# Reading a nanobody interface on a RelE/ParE toxin

The target is a RelE/ParE family toxin from a type II toxin-antitoxin system of an unclassified Sphingopyxis, possibly just one domain of the protein.

Target sequence: MTTASRPCGAKSRRASTVARPARSTGTASWNESSAPKAMRNITVRPAAEADIDNAADYTIEQWGIEQARHYIGDIRRAIERLAMDGLRHPKEADVLPGLRRARSGHHFIFYLIDDEQVDVIRVLHERRDATRQLKG

The binder is a 120-residue nanobody, and both chains are numbered sequentially, without an antibody numbering scheme.

Starting sequence: QVQLQESGGGSVQAGGSLRLSCVASGSFSRIASSDWYRQAPGKQRELVAGIIPGLPPNYGDFVKGRFTISRDNAKNTVYLQMDSLKPEDTAVYYCAAYVDMGGGGSRRYWGHGTQVTVSS

Here is the predicted structure of the unmutated complex.
């Protein structure tokens, strides 16, 4: 499944009192609950899903299923965060135009990003040569 | 500036075939991905098929072998051959390309879409 709903951030309100006239402010212009158009969808391409599966298999073999569940969970959470922080990670233009990478553990998540979506291309161990893996 | 123009949409009966084309024109150095998306009324846009250099073509799970994406790099044209069409394939189909504009700029461009309608 290539398209996912984006979670819009939400704020709880604390009405305890009231009385305080403040803001939610600043928050208002940034308030996630009011402007979902800026939230990016995440697509994880089949090759990246296979990479994650391979990382899981390796981690299970080396350190067991509980460690793999934790490690792969971290990778999945890092992918989810790219909807919000994807423009803050380094570019890898020498590998593929527009490509960026984000680290999770000993893996890099390689992706393309625009205003509407994050497009995860591969998830490769830090020792692998991304140039050869992405250029074929 | 890059422009994408889709063609080949239309109406067919279930079980029929259509071939979509998308021609890229304008100033650009290199296309990083060439993709087809679709959006049916009331649904989110979803990836149908895509090509990224160095990887096999990829397809959304719903395609199940019925569609084939290909690219002619010399013509900057991407094709989507759609066979065994079903009513649930009815949607507007959009061509998209992630393009390097030179000088470090890259971004995704979208065509205007072409309607595909499949009657039962």
């Amino acid at each position: 499944m290539t398209t996912a709903s984006r979670p819009c951030g939400a704020k709880s309100r604390r009405a305890s009192t009231v009385a305080r006239p403040a803001r939610s402010t600043g928050t208002a212009s940034w308030n996630e609950s009011s402007a979902p158009k800026a939230m990016r969808n995440i697509t994880v391409r089949p090759a990246a899903e296979a990479d994650i599966d391979n990382a899981a298999d390796y981690t299970i073999e080396q350190w067991g299923i509980e460690q793999a569940r934790h490690y792969i969970g971290d990778i999945r959470r890092a992918i989810e965060r790219l909807a919000m922080d994807g423009l803050r990670h380094p570019k890898e233009a020498d590998v593929l135009p527009g490509l960026r990478r984000a680290r999770s553990g000993h893996h890099f998540i390689f992706y393309l990003i625009d205003d509407e979506q994050v497009d995860v291309i591969r998830v490769l161990h830090e020792r692998r040569d991304a140039t050869r893996q992405l250029k074929g | 500036q890059v422009q994408l123009q889709e063609s080949g949409g239309g109406s067919v009966q279930a079980g029929g075939s259509l071939r979509l084309s998308c021609v890229a024109s304008g100033s650009f150095s290199r296309i990083a991905s060439s993709d087809w998306y679709r959006q049916a009324p009331g649904k989110q846009r979803e990836l149908v098929a895509g090509i990224i250099p160095g990887l096999p073509p990829n397809y959304g799970d719903f395609v199940k072998g019925r569609f084939t994406i290909s690219r002619d790099n010399a013509k900057n044209t991407v094709y989507l051959q759609m066979d065994s069409l079903k009513p649930e394939d009815t949607a507007v189909y959009y061509c998209a390309a992630y393009v390097d504009m030179g000088g470090g700029g890259s971004r995704r461009y979208w065509g205007h879409g072409t309607q595909v309608t499949v009657s039962s």

The site on the target includes strand residues L112, I113, D114, Q117, D119 and I121, a loop containing L96, P97 and G98, the stretch R45, P46 and A47, and the C-terminal tail. All structures and binding effects here are computed, not measured. Each variant is built on and compared with the best design so far, called the reference.

## 1. What does Y98N do in CDR3?

Computed binding goes down sharply, and the starting design remains the reference. The binder's Y98 rests against target G98 and L112 and hydrogen-bonds to the backbone of I113. With asparagine, no reliable complex is predicted, perhaps because a short polar side chain cannot fill the ring's place.

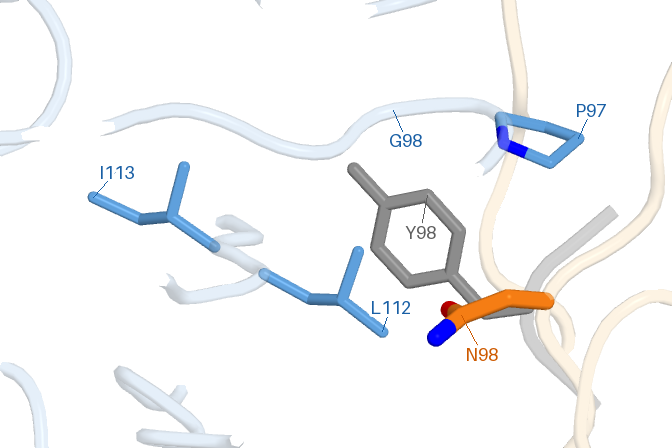
Y98N overlaid on the earlier pose near target P97, G98, L112 and I113, with the old side chain gray, the new one orange and target residues blue. Only one of the repeated predictions is pictured each time, with dashes for its possible hydrogen bonds; a bond that most other predictions lack is treated as absent in the text.

## 2. How do G54P and N58H fare together in CDR2?

The variant ranks far worse and is dropped. In the reference, binder G54 grazes the target's tail and N58 lies against target P46; the variant has no dependable pose. Proline may forbid a backbone shape that glycine allows, but either mutation could be responsible.

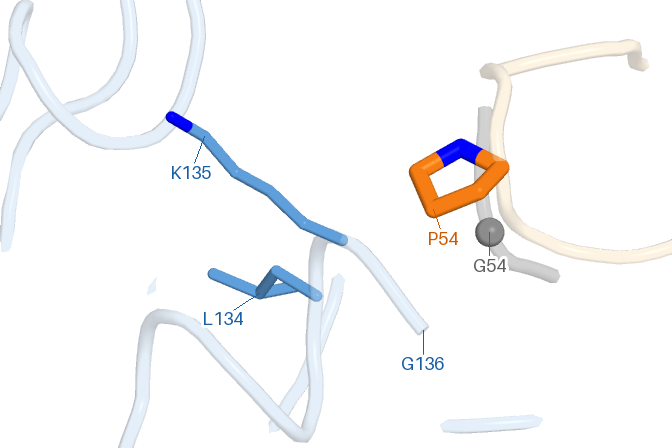
G54P beside target L134, K135 and G136.

## 3. What happens with Y98D in CDR3?

Predicted affinity falls steeply, so the reference stands. No trustworthy pose emerges to replace the tyrosine's contacts with target G98, L112 and I113. Like asparagine, aspartate is short and polar, which suggests that the missing ring matters more than the added charge.

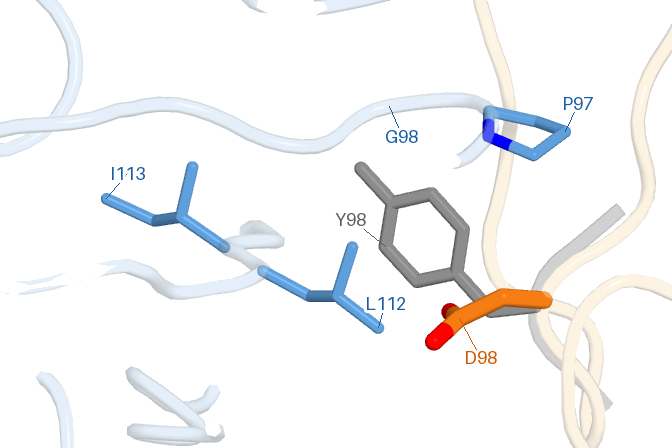
Y98D overlaid on the earlier pose near target P97, G98, L112 and I113.

## 4. What is the effect of P53S in CDR2?

Computed binding goes up, and this variant becomes the reference. The binder's proline sits against target L96, whereas serine only brushes L96 and L134. Lighter contact does not explain a gain; releasing proline's backbone constraint may let the loop settle more comfortably.

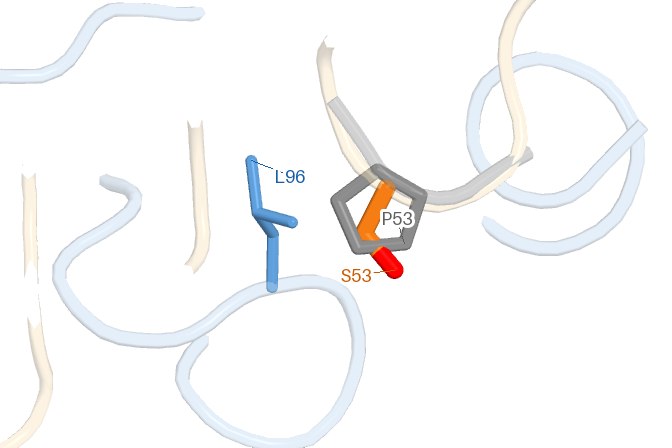
P53S beside target L96.

## 5. What about A32V in CDR1 with S106F in CDR3?

Predicted affinity rises, and both mutations are carried forward. Binder S106 scarcely reaches target P97 and G98, but phenylalanine lies against both. V32 keeps the alanine's contact with target L96 and gives up P97.

The pose shifts: binder L55, Y98 and W110 gain contacts with target K135, D114 and E116, respectively, while binder D100 leaves P97. Better nonpolar cover of the target loop is a plausible cause, though the credit belongs to the pair.

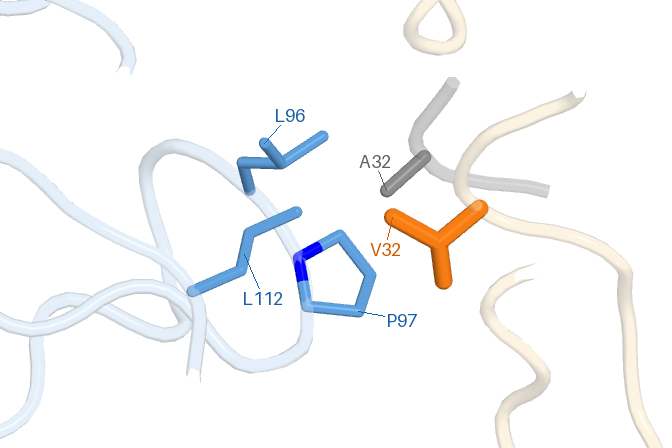
A32V near target L96, P97 and L112.

## 6. How does S33D play out in CDR1?

It ranks far worse and is not kept. Binder S33 hydrogen-bonds to target R45, so aspartate might seem a natural partner, yet no convincing complex is predicted. One possibility is that another acid is unwelcome where binder D35 and target D119 already lie close together.

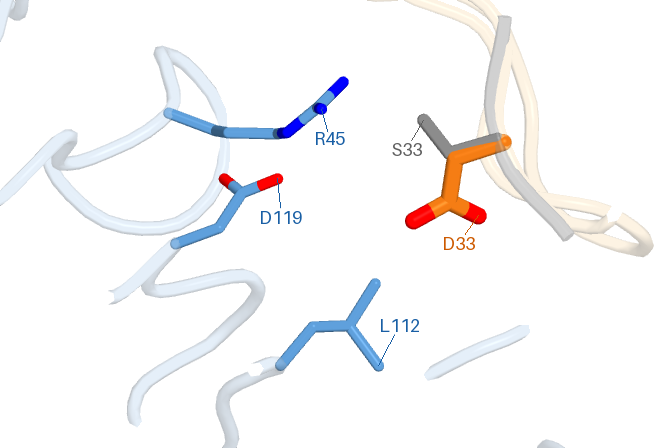
S33D overlaid on the earlier pose near target R45, L112 and D119.

## 7. What do I51T and Y59R do in CDR2?

Computed binding hardly moves, and the reference stays. Binder I51 has no lasting target contact, and threonine only skims target R45. Binder Y59 grazes target P46, while arginine finds no stable partner. Both positions appear peripheral. The shifted pose also loses the bond from binder S33 to target R45, which suggests that this bond is dispensable.

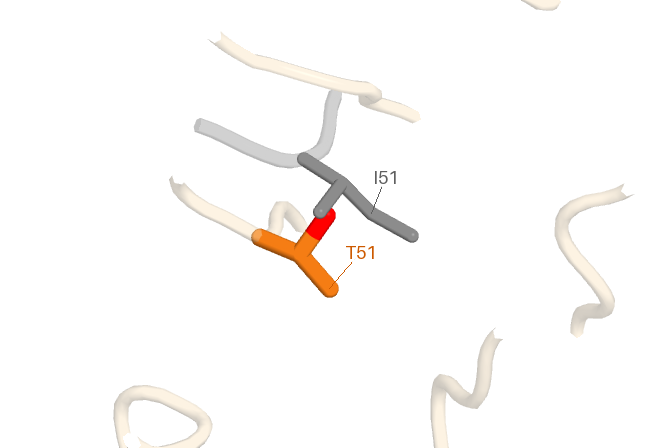
I51T, with no target residue close enough to be drawn.

## 8. Where do G50Q and I52L in CDR2 lead?

Predicted affinity falls a long way, and both are discarded. Binder G50 hardly meets target R45, whereas glutamine presses against it and hydrogen-bonds to both R45 and D119. L52 keeps the isoleucine's contacts with target R45, L96 and I121.

The pose shifts, however, breaking the salt bridge from binder D35 to target R45 and the hydrogen bonds from binder S33 and W110. Glutamine may displace a better partner for the arginine, although leucine's share is unknown.

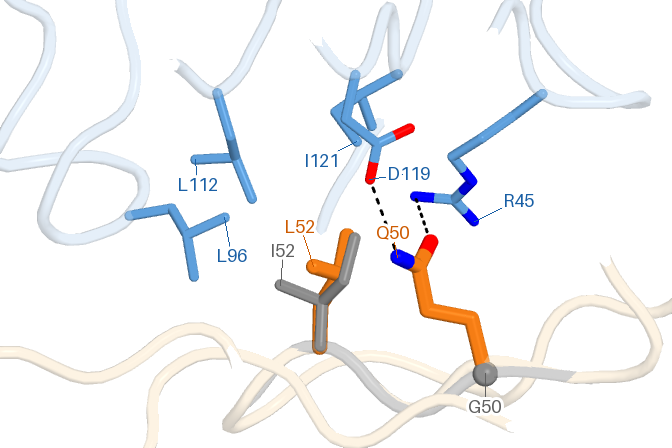
G50Q and I52L near target R45, L96, L112, D119 and I121, with the old binder overlaid on the new pose.

## 9. What follows from Y98F and G105R in CDR3?

The variant ranks about level, so neither is adopted. Binder F98 still lies against target L112 and I113 but loses the tyrosine's D114 contact and its hydrogen bond to the I113 backbone. Binder position 105 makes no consistent contact as glycine or arginine. Unless the mutations offset each other, the ring matters more than its hydroxyl.

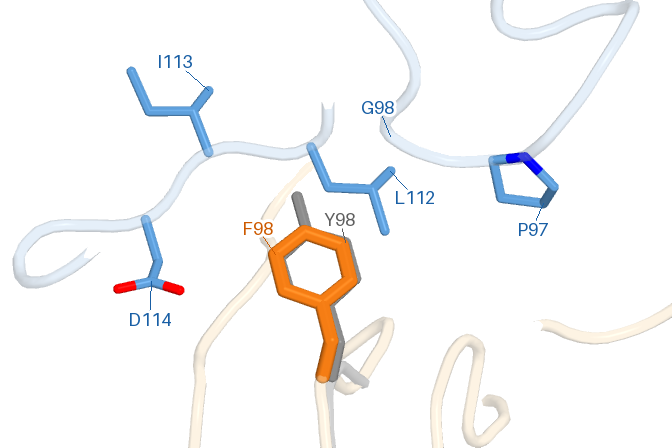
Y98F near target P97, G98, L112, I113 and D114.

## 10. And what of Y98W in CDR3?

Computed binding goes up, making this the new reference. Tryptophan keeps the contacts with target L112, I113 and D114 and extends to D119, hydrogen-bonding there instead of to the I113 backbone. Its larger ring and NH donor seem suited to a surface that mixes nonpolar and acidic groups.

As the pose adjusts, binder V32 regains target P97, L47 meets target P46, and N58 bonds to the target's A47 backbone. The hydrogen bonds from binder S33 and Y37 disappear, as does the salt bridge from binder R108 to target D114.

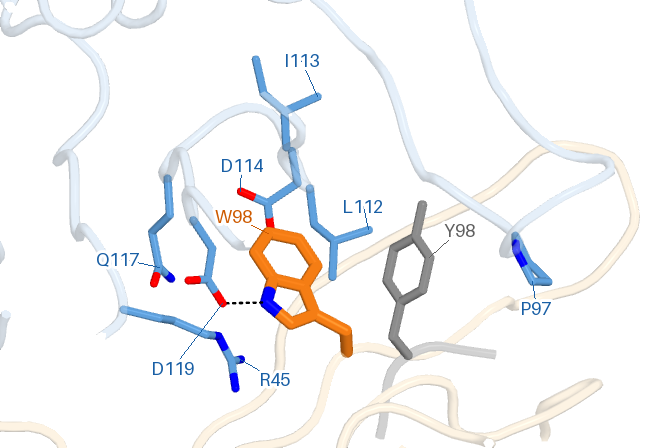
Y98W among target R45, P97, L112, I113, D114, Q117 and D119.

## 11. What does R108Q change in CDR3?

Predicted affinity is essentially unchanged, and arginine stays. Binder R108 forms a salt bridge with target D119 and a hydrogen bond with Q117, but sits near the like charge of target R45. In a shifted pose, glutamine keeps the backbone hydrogen bond to target D114 and rests against Q117. Lost attraction and relieved repulsion may roughly cancel.

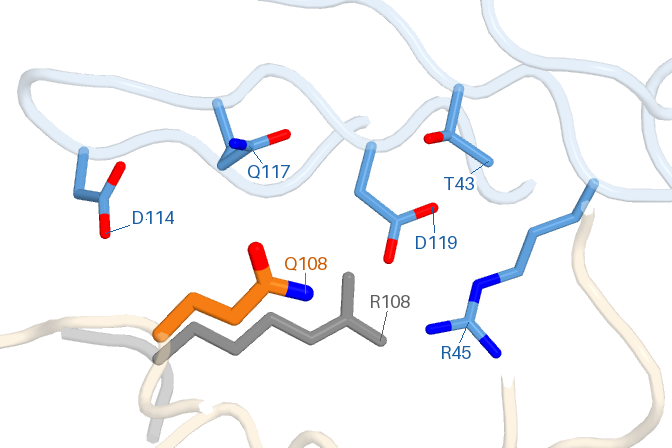
R108Q near target T43, R45, D114, Q117 and D119.

## 12. How does CDR2 respond to I52V with N58D?

This variant ranks better and takes over as the reference. Binder V52 retains target R45 and I121 but no longer reaches L96. D58, like the asparagine, lies against target P46 and A47 and bonds to the A47 backbone. Binder L55 loses target K135. These contacts do not account for the gain. Aspartate may accept the backbone hydrogen bond more strongly, but neither mutation is tested alone.

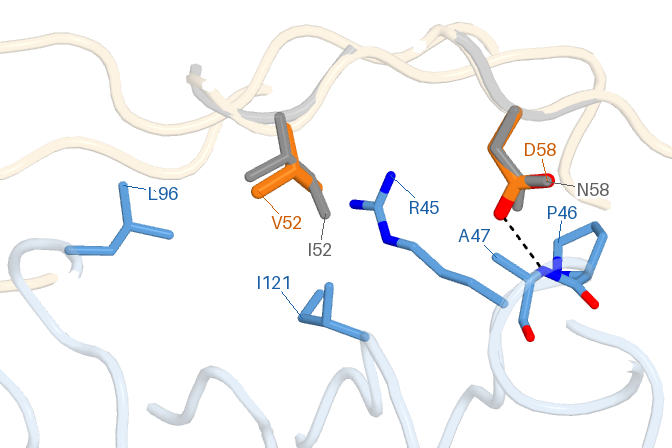
I52V and N58D near target R45, P46, A47, L96 and I121, with the old binder overlaid on the new pose.

## 13. What comes of S53I in CDR2?

Computed binding holds steady, and serine is retained. Isoleucine turns a glancing touch on target L96 into real packing, but the pose shifts and binder V52 loses target R45. With serine and isoleucine comparable, the earlier gain here may owe more to removing proline than to what replaces it.

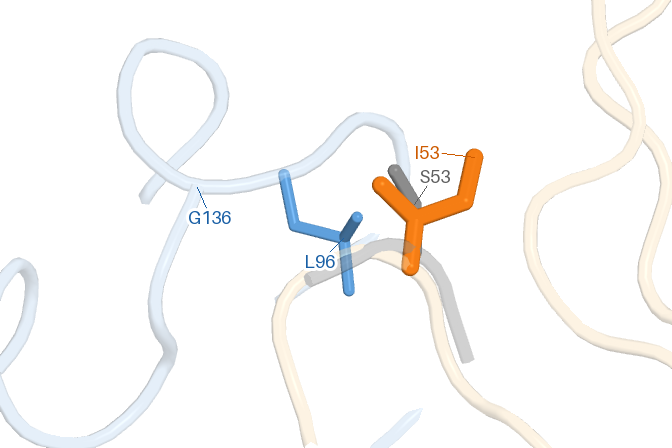
S53I near target L96 and G136.

## 14. What difference does F106Y make in CDR3?

Predicted affinity falls, so phenylalanine stays. Binder F106 covers target P97, G98 and L112, while tyrosine keeps only the first two. The pose moves, and binder V32 loses P97. The added hydroxyl gains no hydrogen bond to the target and probably fits this nonpolar patch poorly.

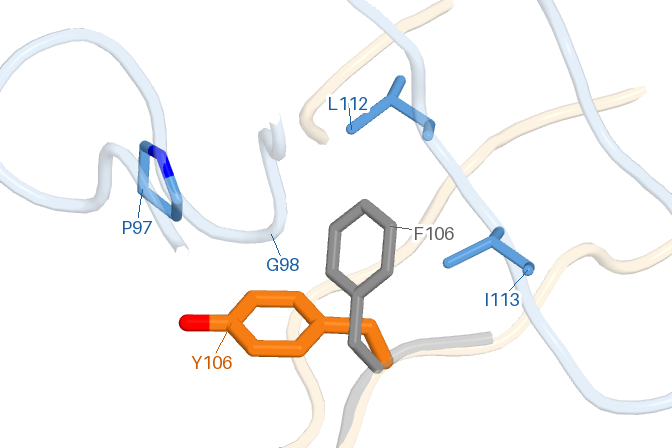
F106Y near target P97, G98, L112 and I113.

## 15. How do D35R in CDR1 and G54D in CDR2 turn out?

Computed binding goes down heavily, leaving the reference in place. Binder D35 pairs with target R45 despite the nearby D119, and binder G54 brushes target K135 and G136. The variant yields no credible pose. Facing one arginine with another is a likely problem, but losing the glycine could also contribute.

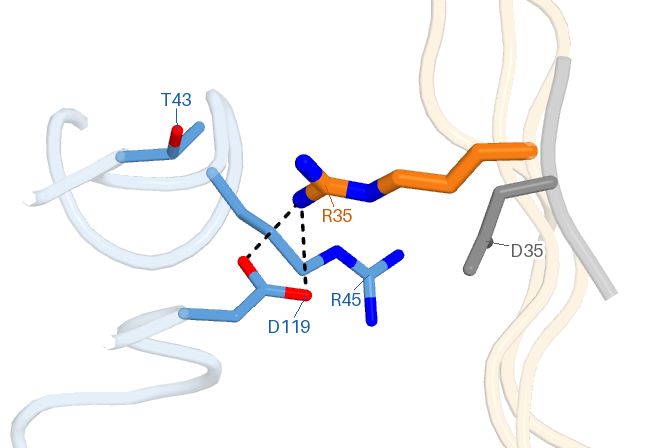
D35R near target T43, R45 and D119.

## 16. What about D35T in CDR1 with F106L in CDR3?

The pair ranks worse and is set aside. Binder T35 only grazes target R45, giving up the salt bridge, and L106 keeps target G98 and L112 but loses P97. Binder S33 regains its bond to target R45, while V52 loses contact with that arginine. Either the missing charge or the missing ring could explain the decline.

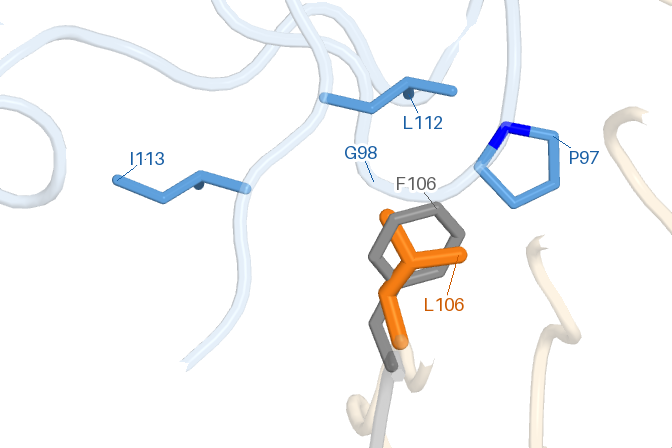
F106L near target P97, G98, L112 and I113.

## 17. What is the result of D100Y in CDR3?

Predicted affinity stays about the same, and the reference is kept. Aspartate and tyrosine both lie against target P97, and with tyrosine, binder V32 loses its contact there. The larger side chain seems to redistribute packing without adding much.

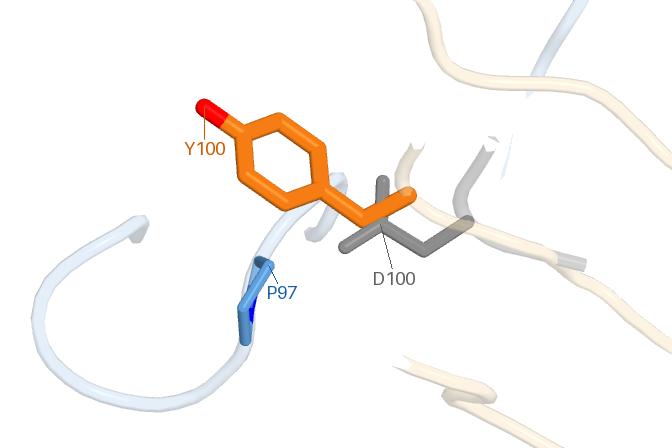
D100Y beside target P97.

## 18. What happens with D35N in CDR1 and I51V in CDR2?

Computed binding goes down markedly, and neither is kept. Binder N35 hydrogen-bonds to target R45 in place of the salt bridge, while position 51 only skims that arginine as isoleucine or valine. Binder S33 gains a bond to target R45, and binder R108 trades its salt bridge with target D119 for ones with D114 and E116. Since asparagine nearly preserves aspartate's shape, the lost charge is the likelier cause, though it is not isolated.

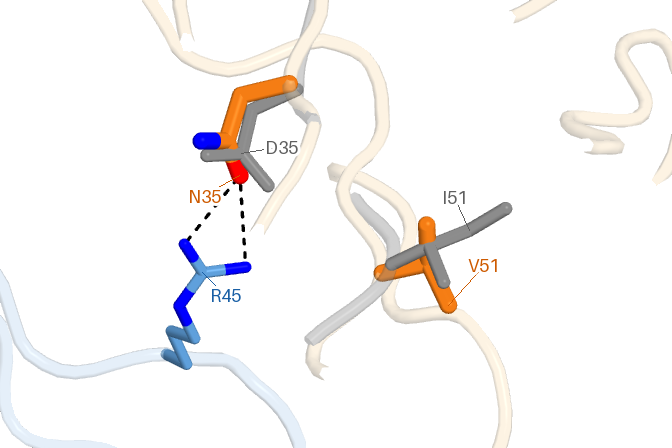
D35N and I51V near target R45.

## What does this target want from a binder?

The best design is variant 12, carrying A32V, I52V, P53S, N58D, Y98W and S106F. It ranks far better than the start, and its interface is predicted with confidence.

Final sequence: QVQLQESGGGSVQAGGSLRLSCVASGSFSRIVSSDWYRQAPGKQRELVAGIVSGLPPDYGDFVKGRFTISRDNAKNTVYLQMDSLKPEDTAVYYCAAWVDMGGGGFRRYWGHGTQVTVSS

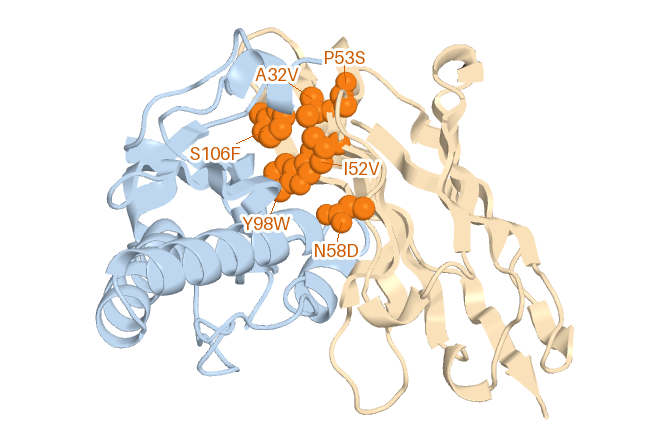
The whole final complex, with the target pale blue, the binder pale orange and side chains that differ from the start shown as orange spheres.

The predictions favor a large aromatic at binder position 98, ideally tryptophan, spanning the target's L112 to D119 surface and donating a hydrogen bond to D119. They favor phenylalanine at 106 over target P97, G98 and L112, alongside valine at 32 against L96 and P97. Aspartate at binder 35 appears to be the preferred partner for target R45: every variant replacing it ranks lower, although each carries a second mutation. In CDR2, the favored pair is valine at 52 against target R45 and I121 and aspartate at 58 on the A47 backbone.

Binder positions 51, 59, 100, 105 and 108 look tolerant of some change. The predictions argue against short polar residues at 98, tyrosine at 106, aspartate at 33 and proline at 53. More tentatively, since they are changed only in pairs, the glycines at 50 and 54 are best left in place.